Side-chain swaps in an antibody Fv against a bacterial acylphosphatase

The antibody covered a face of acylphosphatase made up of a helix, the loop after it, the following strand and the edge of a second helix. This surface mixed hydrophobic side chains with charged ones and stretches of exposed backbone. Everything said here about structures and binding was computed, and none of it was measured.

Target sequence: MEKKGAIIKIYGKVQGVGFRYYTQQKAHELSIDGFVQNRPDGSVYVEAEGSEENLDAFILWCHDGPGWARVTNITVQRTPAFGYDEFTIK

Starting Fv: VH: EVKLVESGGGLVQPGGSLKLSCATSGFTFSDSKMYWVRQNSEKRLEWVAFIRNKEGIKFYADIVKGRFTISRDNAKNTLYLQMSRLKSEDTAMYYCTRRDEIIFGNVNLPVAFDDWGQGTLVTVSA VL: DIQMTQTTSSLSASLGDRVTISCRASQDVDKFVNWYQQKPDGTVKLLIFYASYLQSGVPSRFSGSGSGTDYSLTISNLEQEDIATYFCQQGQSSPRTFGGGTKLEIL

Predicted complex (target, then binder):
């Protein structure tokens, strides 16, 4: 199956709410590989890859995030696959 | 089988107050993200307020911030909108909507407003 | 706020026609554009989510496409029940704003 990639930047009240942990869990559910990390500006940064349909579903999940998150904006850059073997928290 | 019924609209003077209600049935209300959306006389739709399934997380459109309060009573399956300091620009049909989970692949995602009530009319006129 | 523009405010077409309704965002919304149908009685239903995915129970004659700032809804083989106003909405950034609507009349 052809894999697609994306660079996702997530803004709002998104740190300190379990975002990275639940992002990893969602990535596993959707067979998404890549990583998630907090950035100094308060945003969450994600590199993700998987099937196009599963990647779309993963990006849609990021718009809501986990229960206490308040996502106000996301930027998405669609890319070729990166070559990841797993989804990690950095 | 999903049912959303708005009530509490009416004619009110500028500066007045109204409380809208939305009675719901046919779904698990306490798990749903709930919204108020309004449509003015020019047919423009505007998002007004949003409340997540936890009572402490609310958002408001800038034009209503400080004047409107969204709330929910999960025991009564009812959504509310308390409107204060009403202006003529607030004249609109007010819809209660929910953002249910859409099955996408093997995952549920709350992506869009998929159920709407019939609306309740608020007219603000001197 | 992201402005959603539907430049065509009304359209007339015949039964069986294929029509396309356009929607433009003031900035990139990725694919997070939803389409709604409002019937003359005021009833509103979701048709398309995330640009191109068909909501359950919606006839396959409805389709959506687009990316970046430009999106469209296409209705093939128009039927009488398709008399409605069609709204786009972006979900990329709060607040989730709507287009001004395109009213479809069937001659």
């Amino acid at each position: 199956m052809e894999k697609k990639g994306a660079i996702i930047k997530i803004y709002g009240k998104v740190q300190g709410v379990g975002f990275r942990y639940y992002t990893q869990q969602k990535a596993h559910e959707l067979s998404i590989d890549g990583f998630v990390q907090n950035r100094p500006d308060g945003s969450v940064y994600v590199e993700a890859e998987g099937s196009e349909e599963n990647l779309d579903a993963f990006i849609l999940w990021c718009h809501d995030g986990p229960g206490w998150a308040r996502v106000t904006n996301i930027t998405v850059q669609r890319t070729p696959a990166f070559g990841y073997d797993e989804f990690t928290i950095k | 089988e999903v049912k959303l019924v708005e009530s509490g609209g009416g004619l009110v003077q500028p500066g007045g107050s109204l409380k809208l209600s939305c009675a719901t049935s046919g779904f698990t209300f306490s798990d749903s993200k709930m919204y108020w959306v309004r449509q003015n006389s020019e047919k423009r739709l505007e998002w007004v307020a949003f409340i997540r399934n936890k009572e402490g997380i609310k958002f408001y459109a800038d034009i209503v911030k400080g004047r409107f309060t969204i709330s929910r009573d999960n025991a009564k399956n009812t959504l509310y909108l308390q409107m204060s300091r009403l202006k003529s620009e607030d004249t609109a049909m007010y819809y209660c909507t929910r953002r249910d989970e859409i099955i996408f692949g093997n995952v549920n995602l709350p992506v869009a407003f998929d159920d709407w009530g019939q609306g309740t009319l608020v007219t603000v006129s001197a | 706020d992201i402005q959603m523009t539907q430049t065509t405010s009304s359209l007339s077409a015949s039964l069986g026609d294929r029509v396309t309704i356009s929607c433009r965002a003031s900035q990139d919304v990725d694919k997070f554009v939803n389409w709604y149908q409002q019937k003359p009685d005021g009833t509103v239903k979701l048709l398309i989510f995330y640009a191109s995915y068909l909501q359950s129970g919606v006839p396959s004659r409805f389709s959506g496409s687009g990316s970046g700032t430009d999106y469209s809804l296409t209705i093939s083989n128009l039927e009488q029940e398709d008399i409605a106003t069609y709204f786009c909405q972006q979900g990329q950034s709060s607040p989730r704003t709507f287009g001004g609507g395109t009213k479809l009349e069937i001659l």

Residues are numbered sequentially along each chain, with VH and VL marking those of the antibody. Each variant was built on and compared with the template, meaning the best design up to that point.

Variant 1. VH V107T was predicted to impair binding severely. The CDR-H3 valine had rested against target K26 and L30, and with threonine no reliable complex emerged. The two side chains are similar in shape, so the likely problem was a hydroxyl replacing a methyl in a nonpolar contact.

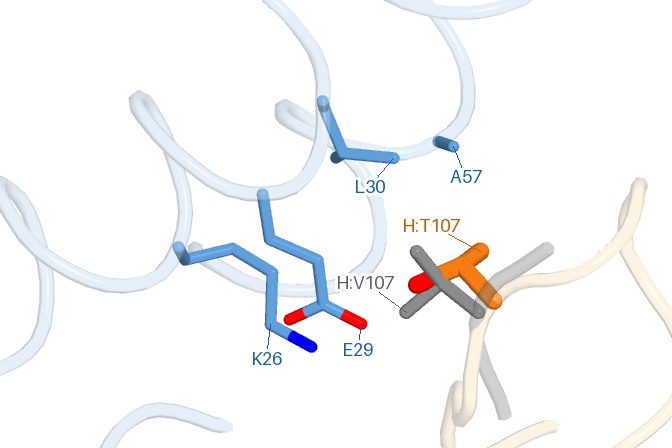
VH V107T near target K26, E29, L30 and A57, with the old side chain in gray, the new one in orange and target residues in blue. Only one of the repeated predictions is pictured each time, with dashes for its possible hydrogen bonds; the text counts only contacts that most of the models share.

Variant 2. VL K31R, in CDR-L1, came out behind in the prediction. Lysine had formed a salt bridge with target D56 while lying near the positive R78. Arginine kept that bridge and added one to E52, but it too sat near R78. The extra ion pair brought no benefit, and the contacts did not explain the loss.

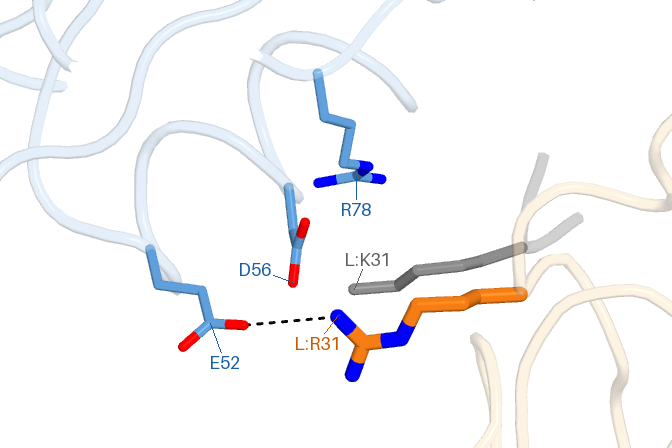
VL K31R beside target E52, D56 and R78.

Variant 3. VH L109D + VL Y53N was predicted to bind far more weakly, and its position on the target was uncertain. The CDR-H3 leucine had covered target A57, L60 and W61, while the CDR-L2 tyrosine had hydrogen-bonded to D56. A carboxylate on that hydrophobic patch was plausibly costly, though the shorter asparagine may also have fallen short of D56.

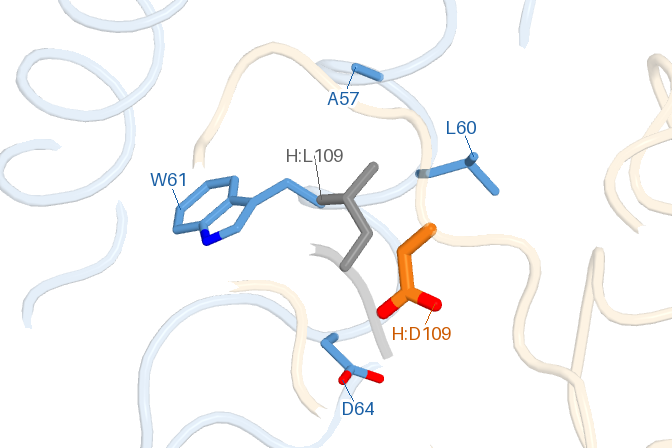
VH L109D, overlaid on the template's pose, with target A57, L60, W61 and D64.

Variant 4. With VH I57V + VL Y50D, predicted binding was much worse, and no dependable pose was found. The CDR-H2 isoleucine had touched target W68. The CDR-L2 tyrosine had lain against D56 and L60 and hydrogen-bonded to R78. Aspartate would remove the ring and bring negative charge near D56, a likely penalty that could not be separated from the smaller valine's effect.

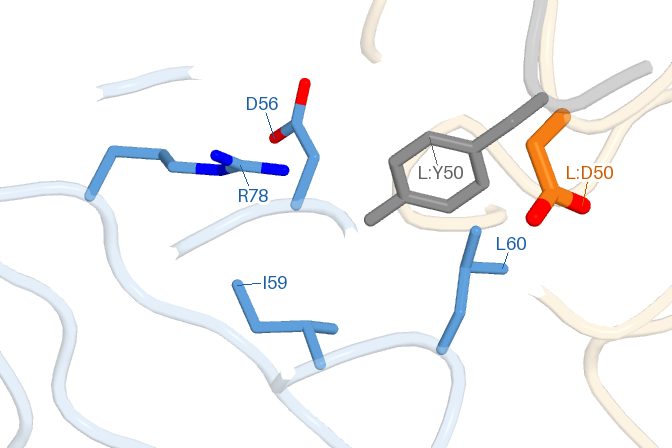
VL Y50D, overlaid on the template's pose, with target D56, I59, L60 and R78.

Variant 5. VH K54N was predicted to be harmless but no gain, so the starting design remained the template. The CDR-H2 lysine had leaned on target W68, which asparagine only grazed. Meanwhile VH R52 picked up target G67 and VH I57 picked up R70, suggesting that the lysine's contact was dispensable or easily offset.

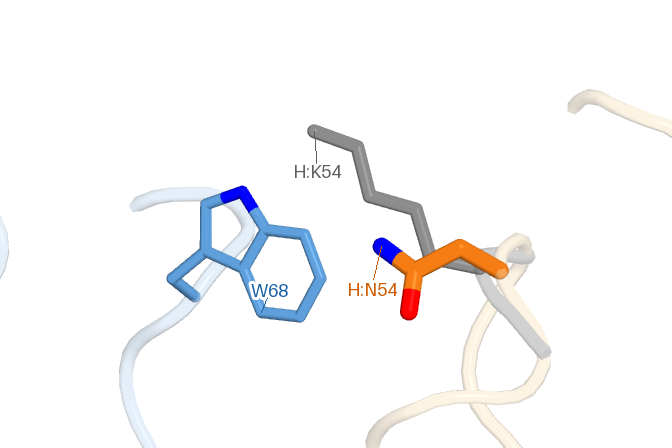
VH K54N next to target W68.

Variant 6. VL S94Y was predicted to improve binding and became the template. Serine and tyrosine made the same backbone-to-backbone hydrogen bond from CDR-L3 to target T72. The gains lay elsewhere: VL S93 met target N73, VH R52 met G67, and the VH K58 backbone hydrogen-bonded to R70. The ring may have helped indirectly, by settling the loops against the target.

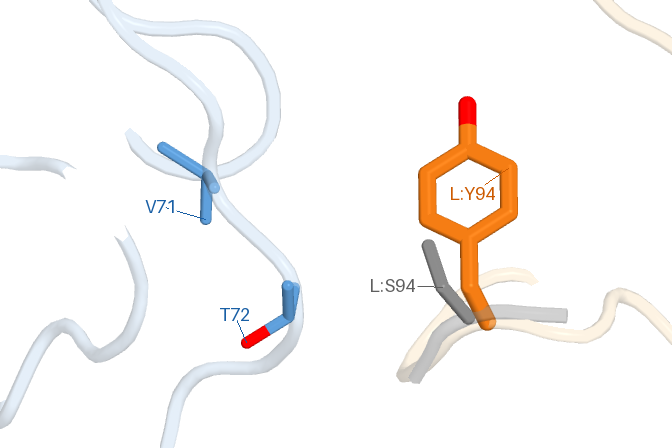
VL S94Y alongside target V71 and T72.

Variant 7. VH V107N fell far behind in the prediction. Asparagine preserved valine's contact with target L30 and added a hydrogen bond to N54, while VL Q92 lost its packing against target H63. Together with the threonine result, this suggested that the position preferred a nonpolar side chain, even when a polar one found a partner.

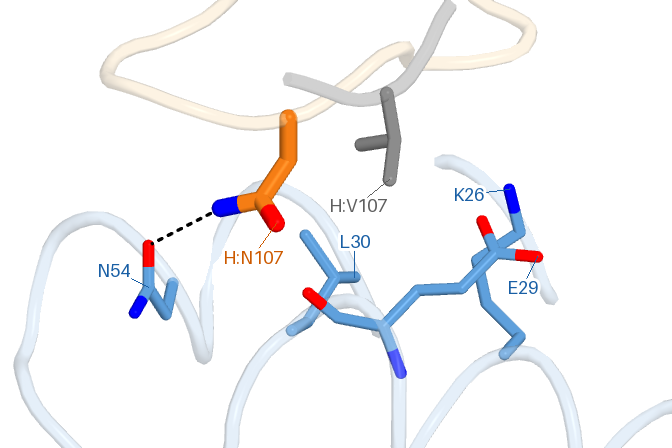
VH V107N among target K26, E29, L30 and N54.

Variant 8. VH R52Y was predicted to be harmful. The CDR-H2 arginine had hydrogen-bonded to the backbone of target D64 and lain against G67, whereas tyrosine bonded to the A69 backbone. VL Y94 also lost its bond to target T72, and the contacts of VL S93 with N73 and VH L109 with W61 disappeared. A flexible, positive side chain probably suited the loop's carbonyls better than a rigid ring.

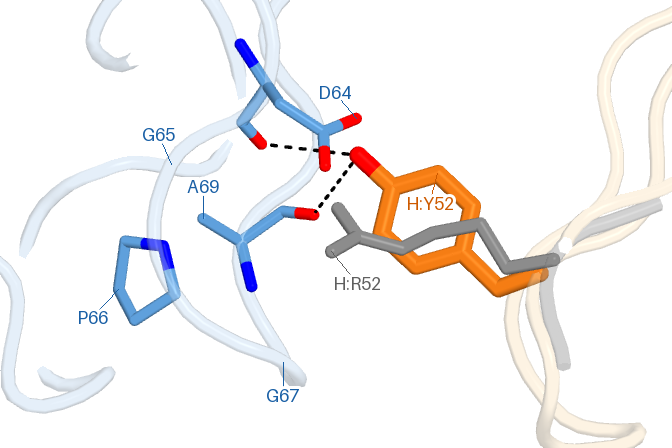
VH R52Y at target D64, G65, P66, G67 and A69.

Variant 9. VH L109A + VL F32Y was predicted to bind far worse and gave no trustworthy complex. The leucine had contacted target A57 and W61, and the CDR-L1 phenylalanine L60 and H63. Alanine would shrink one hydrophobic contact and tyrosine would add a hydroxyl to the other, so either could have been responsible.

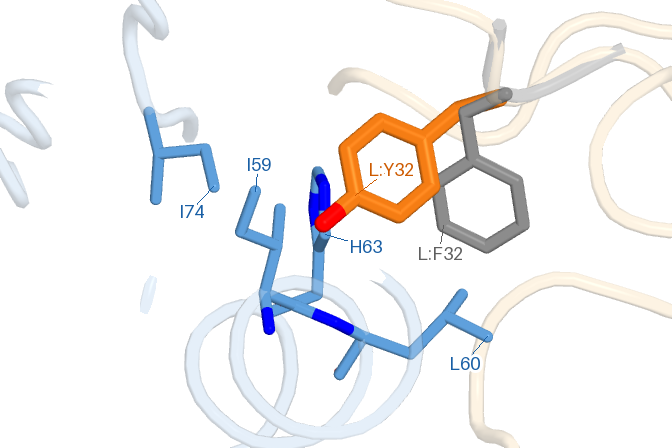
VL F32Y, overlaid on the template's pose, with target I59, L60, H63 and I74.

Variant 10. VH R52N + VL D30Y was predicted to bind more weakly. Asparagine hydrogen-bonded to the backbone of target G67 but gave up arginine's bond to D64. In CDR-L1, aspartate had touched target V76 and paired with R78, while tyrosine lay on T75 and V76. The salt bridge from VL K31 to target D56 also went. This pair alone could not show which swap was costly.

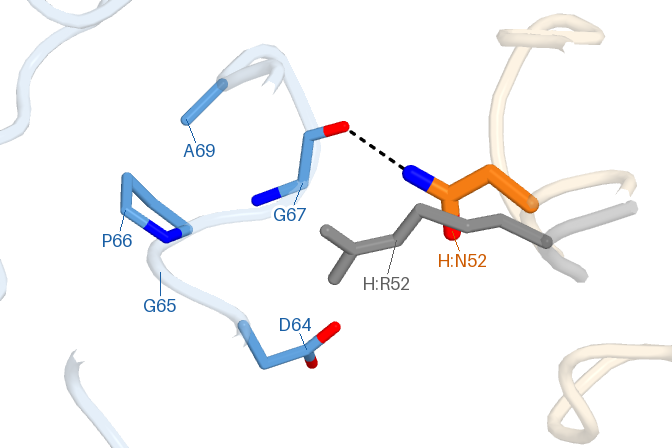
VH R52N at target D64, G65, P66, G67 and A69.

Variant 11. VL Y50R + VL S93N left predicted binding about the same and was not kept. Arginine retained tyrosine's contact with target L60, but lost those with D56 and R78 and put a positive charge near the latter. VL Y53 also let go of D56. In CDR-L3, asparagine stayed on target N73 and added a hydrogen bond to the I74 backbone, so gains and losses may have cancelled.

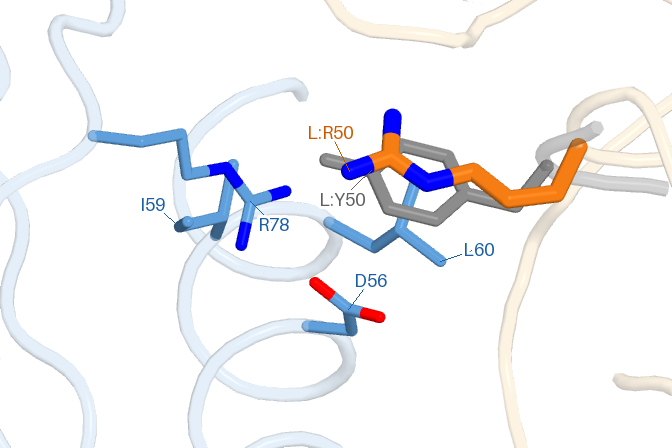
VL Y50R facing target D56, I59, L60 and R78.

Variant 12. VL D30M came out level in the prediction, leaving the template unchanged. Methionine traded the salt bridge with target R78 for packing across T75 and V76, and VL F32 reached target I59 and I74. Against that, VL K31 lost target D56, VH K58 lost R70 and VH L109 lost W61. The aspartate's charge appeared replaceable.

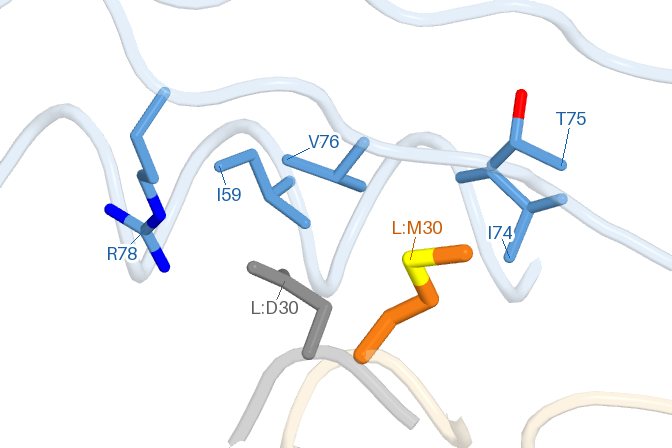
VL D30M with target I59, I74, T75, V76 and R78.

Variant 13. VL D30Y was predicted to bind more tightly and was carried forward. Like methionine, tyrosine covered target T75 and V76, with VL F32 reaching I59 and I74 and the salt bridges to R78 and D56 gone. VH F59 also gained target T72. A flat ring may have fitted the strand better than a flexible chain. Since this swap helped alone, VH R52N was the probable liability in variant 10.

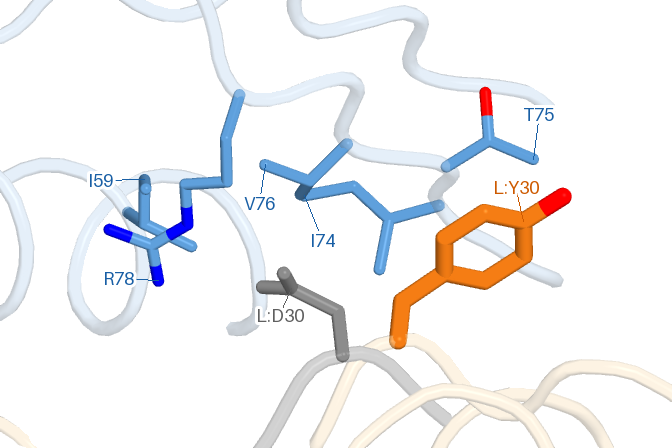
VL D30Y with target I59, I74, T75, V76 and R78.

Variant 14. VL F32Y + VL Y50F was predicted to impair binding. Phenylalanine at VL 32 had touched target I59, L60, H63, I74 and V76, but tyrosine kept only L60 and H63. At VL 50, losing the hydroxyl removed the hydrogen bond to target R78 while packing on D56 and L60 survived. CDR-H2 contacts with target D64, R70 and T72 were lost too. A hydroxyl may have fitted poorly among the hydrophobic neighbors of VL 32, although neither swap was tested alone.

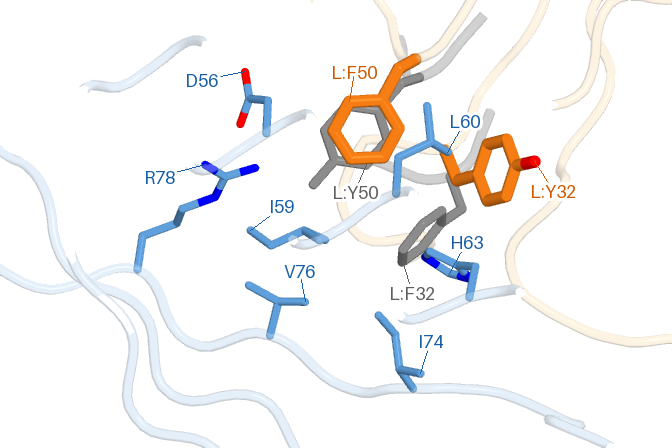
VL F32Y + VL Y50F with target D56, I59, L60, H63, I74, V76 and R78.

Variant 15. VL G91T + VL S93Q came out ahead in the prediction, and both swaps joined the template. Threonine kept glycine's backbone hydrogen bond to target H63, and glutamine kept serine's contact with N73. The differences appeared in VH: I103 settled on target L30 and A57 and K33 packed against D64, while F104 left E53 and A57 and R99 lost its salt bridge to D64. The larger CDR-L3 residues may have repositioned CDR-H3, but neither could be credited individually.

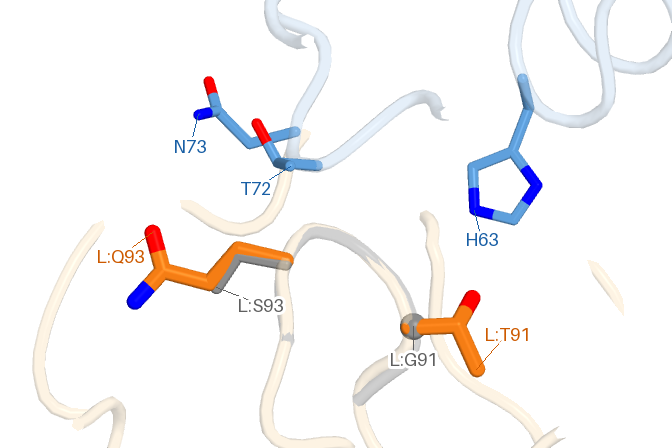
VL G91T + VL S93Q near target H63, T72 and N73.

Variant 16. For VH F59Y + VL F32H, the prediction was far weaker binding, with no convincing pose. The CDR-H2 phenylalanine had rested on target R70 and T72, and the CDR-L1 one on I59, H63, I74 and V76. Both swaps made a nonpolar ring more polar, which plausibly undermined this packing, though their shares were unresolved.

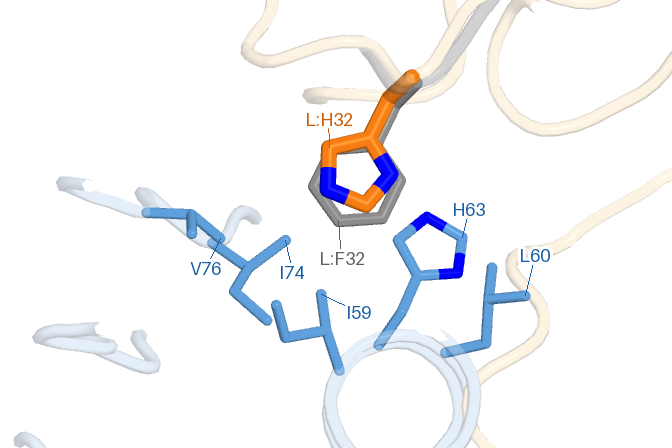
VL F32H, overlaid on the template's pose, with target I59, L60, H63, I74 and V76.

Variant 17. VL R96H was predicted to make little difference and was not adopted. The CDR-L3 arginine had only brushed target H63, and histidine made no lasting contact with the target, so there was apparently little to lose.

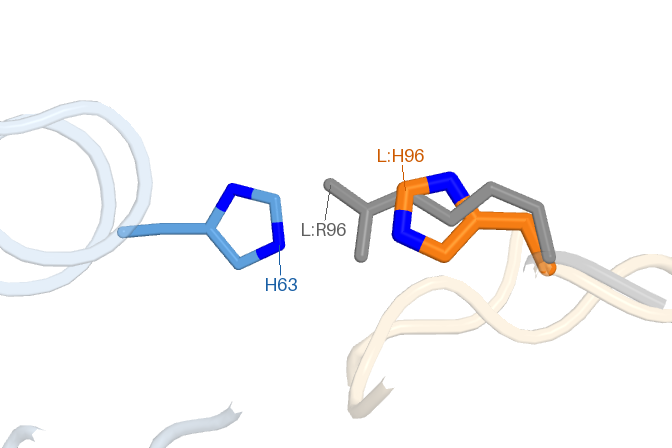
VL R96H near target H63.

The best design was variant 15, carrying VL D30Y + G91T + S93Q + S94Y with VH unchanged. It was predicted to bind far better than the starting Fv, with a confidently modelled interface.

Final Fv: VH: EVKLVESGGGLVQPGGSLKLSCATSGFTFSDSKMYWVRQNSEKRLEWVAFIRNKEGIKFYADIVKGRFTISRDNAKNTLYLQMSRLKSEDTAMYYCTRRDEIIFGNVNLPVAFDDWGQGTLVTVSA VL: DIQMTQTTSSLSASLGDRVTISCRASQDVYKFVNWYQQKPDGTVKLLIFYASYLQSGVPSRFSGSGSGTDYSLTISNLEQEDIATYFCQQTQQYPRTFGGGTKLEIL

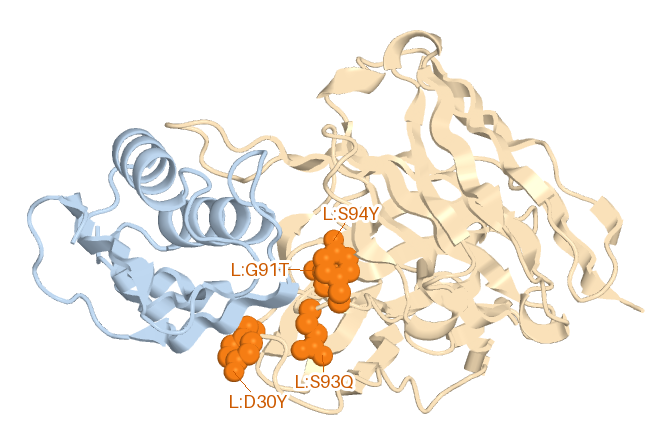
The whole final complex, with the target in pale blue, the antibody in pale orange and side chains that differ from the start as orange spheres.

Along the target's strand, the predictions favored aromatic side chains and backbone pairing: VL Y30 over T75 and V76, VL Y94 on T72, and VL Q92 bonded to I74, with VL T91 and Q93 supported only as a pair. Between strand and helix, they favored phenylalanine at VL 32, against target I59, H63, I74 and V76. Target D56 and L60 were served by aromatic CDR-L2 residues, notably VL Y50, and D64 and the adjoining loop by the positive VH K33 and R52. Nonpolar VH I103 and P110 covered target L30, A57 and L60, while VH I57 and F59 lay on R70.

The predictions argued against polar residues at VH 107 and against replacing VH R52. With less certainty, because the swaps came in pairs, they also disfavored polar rings at VL 32, aspartate at VL 50, and a small or charged residue at VH 109. Overall, they favored close hydrophobic packing and preserved backbone hydrogen bonds over additional salt bridges.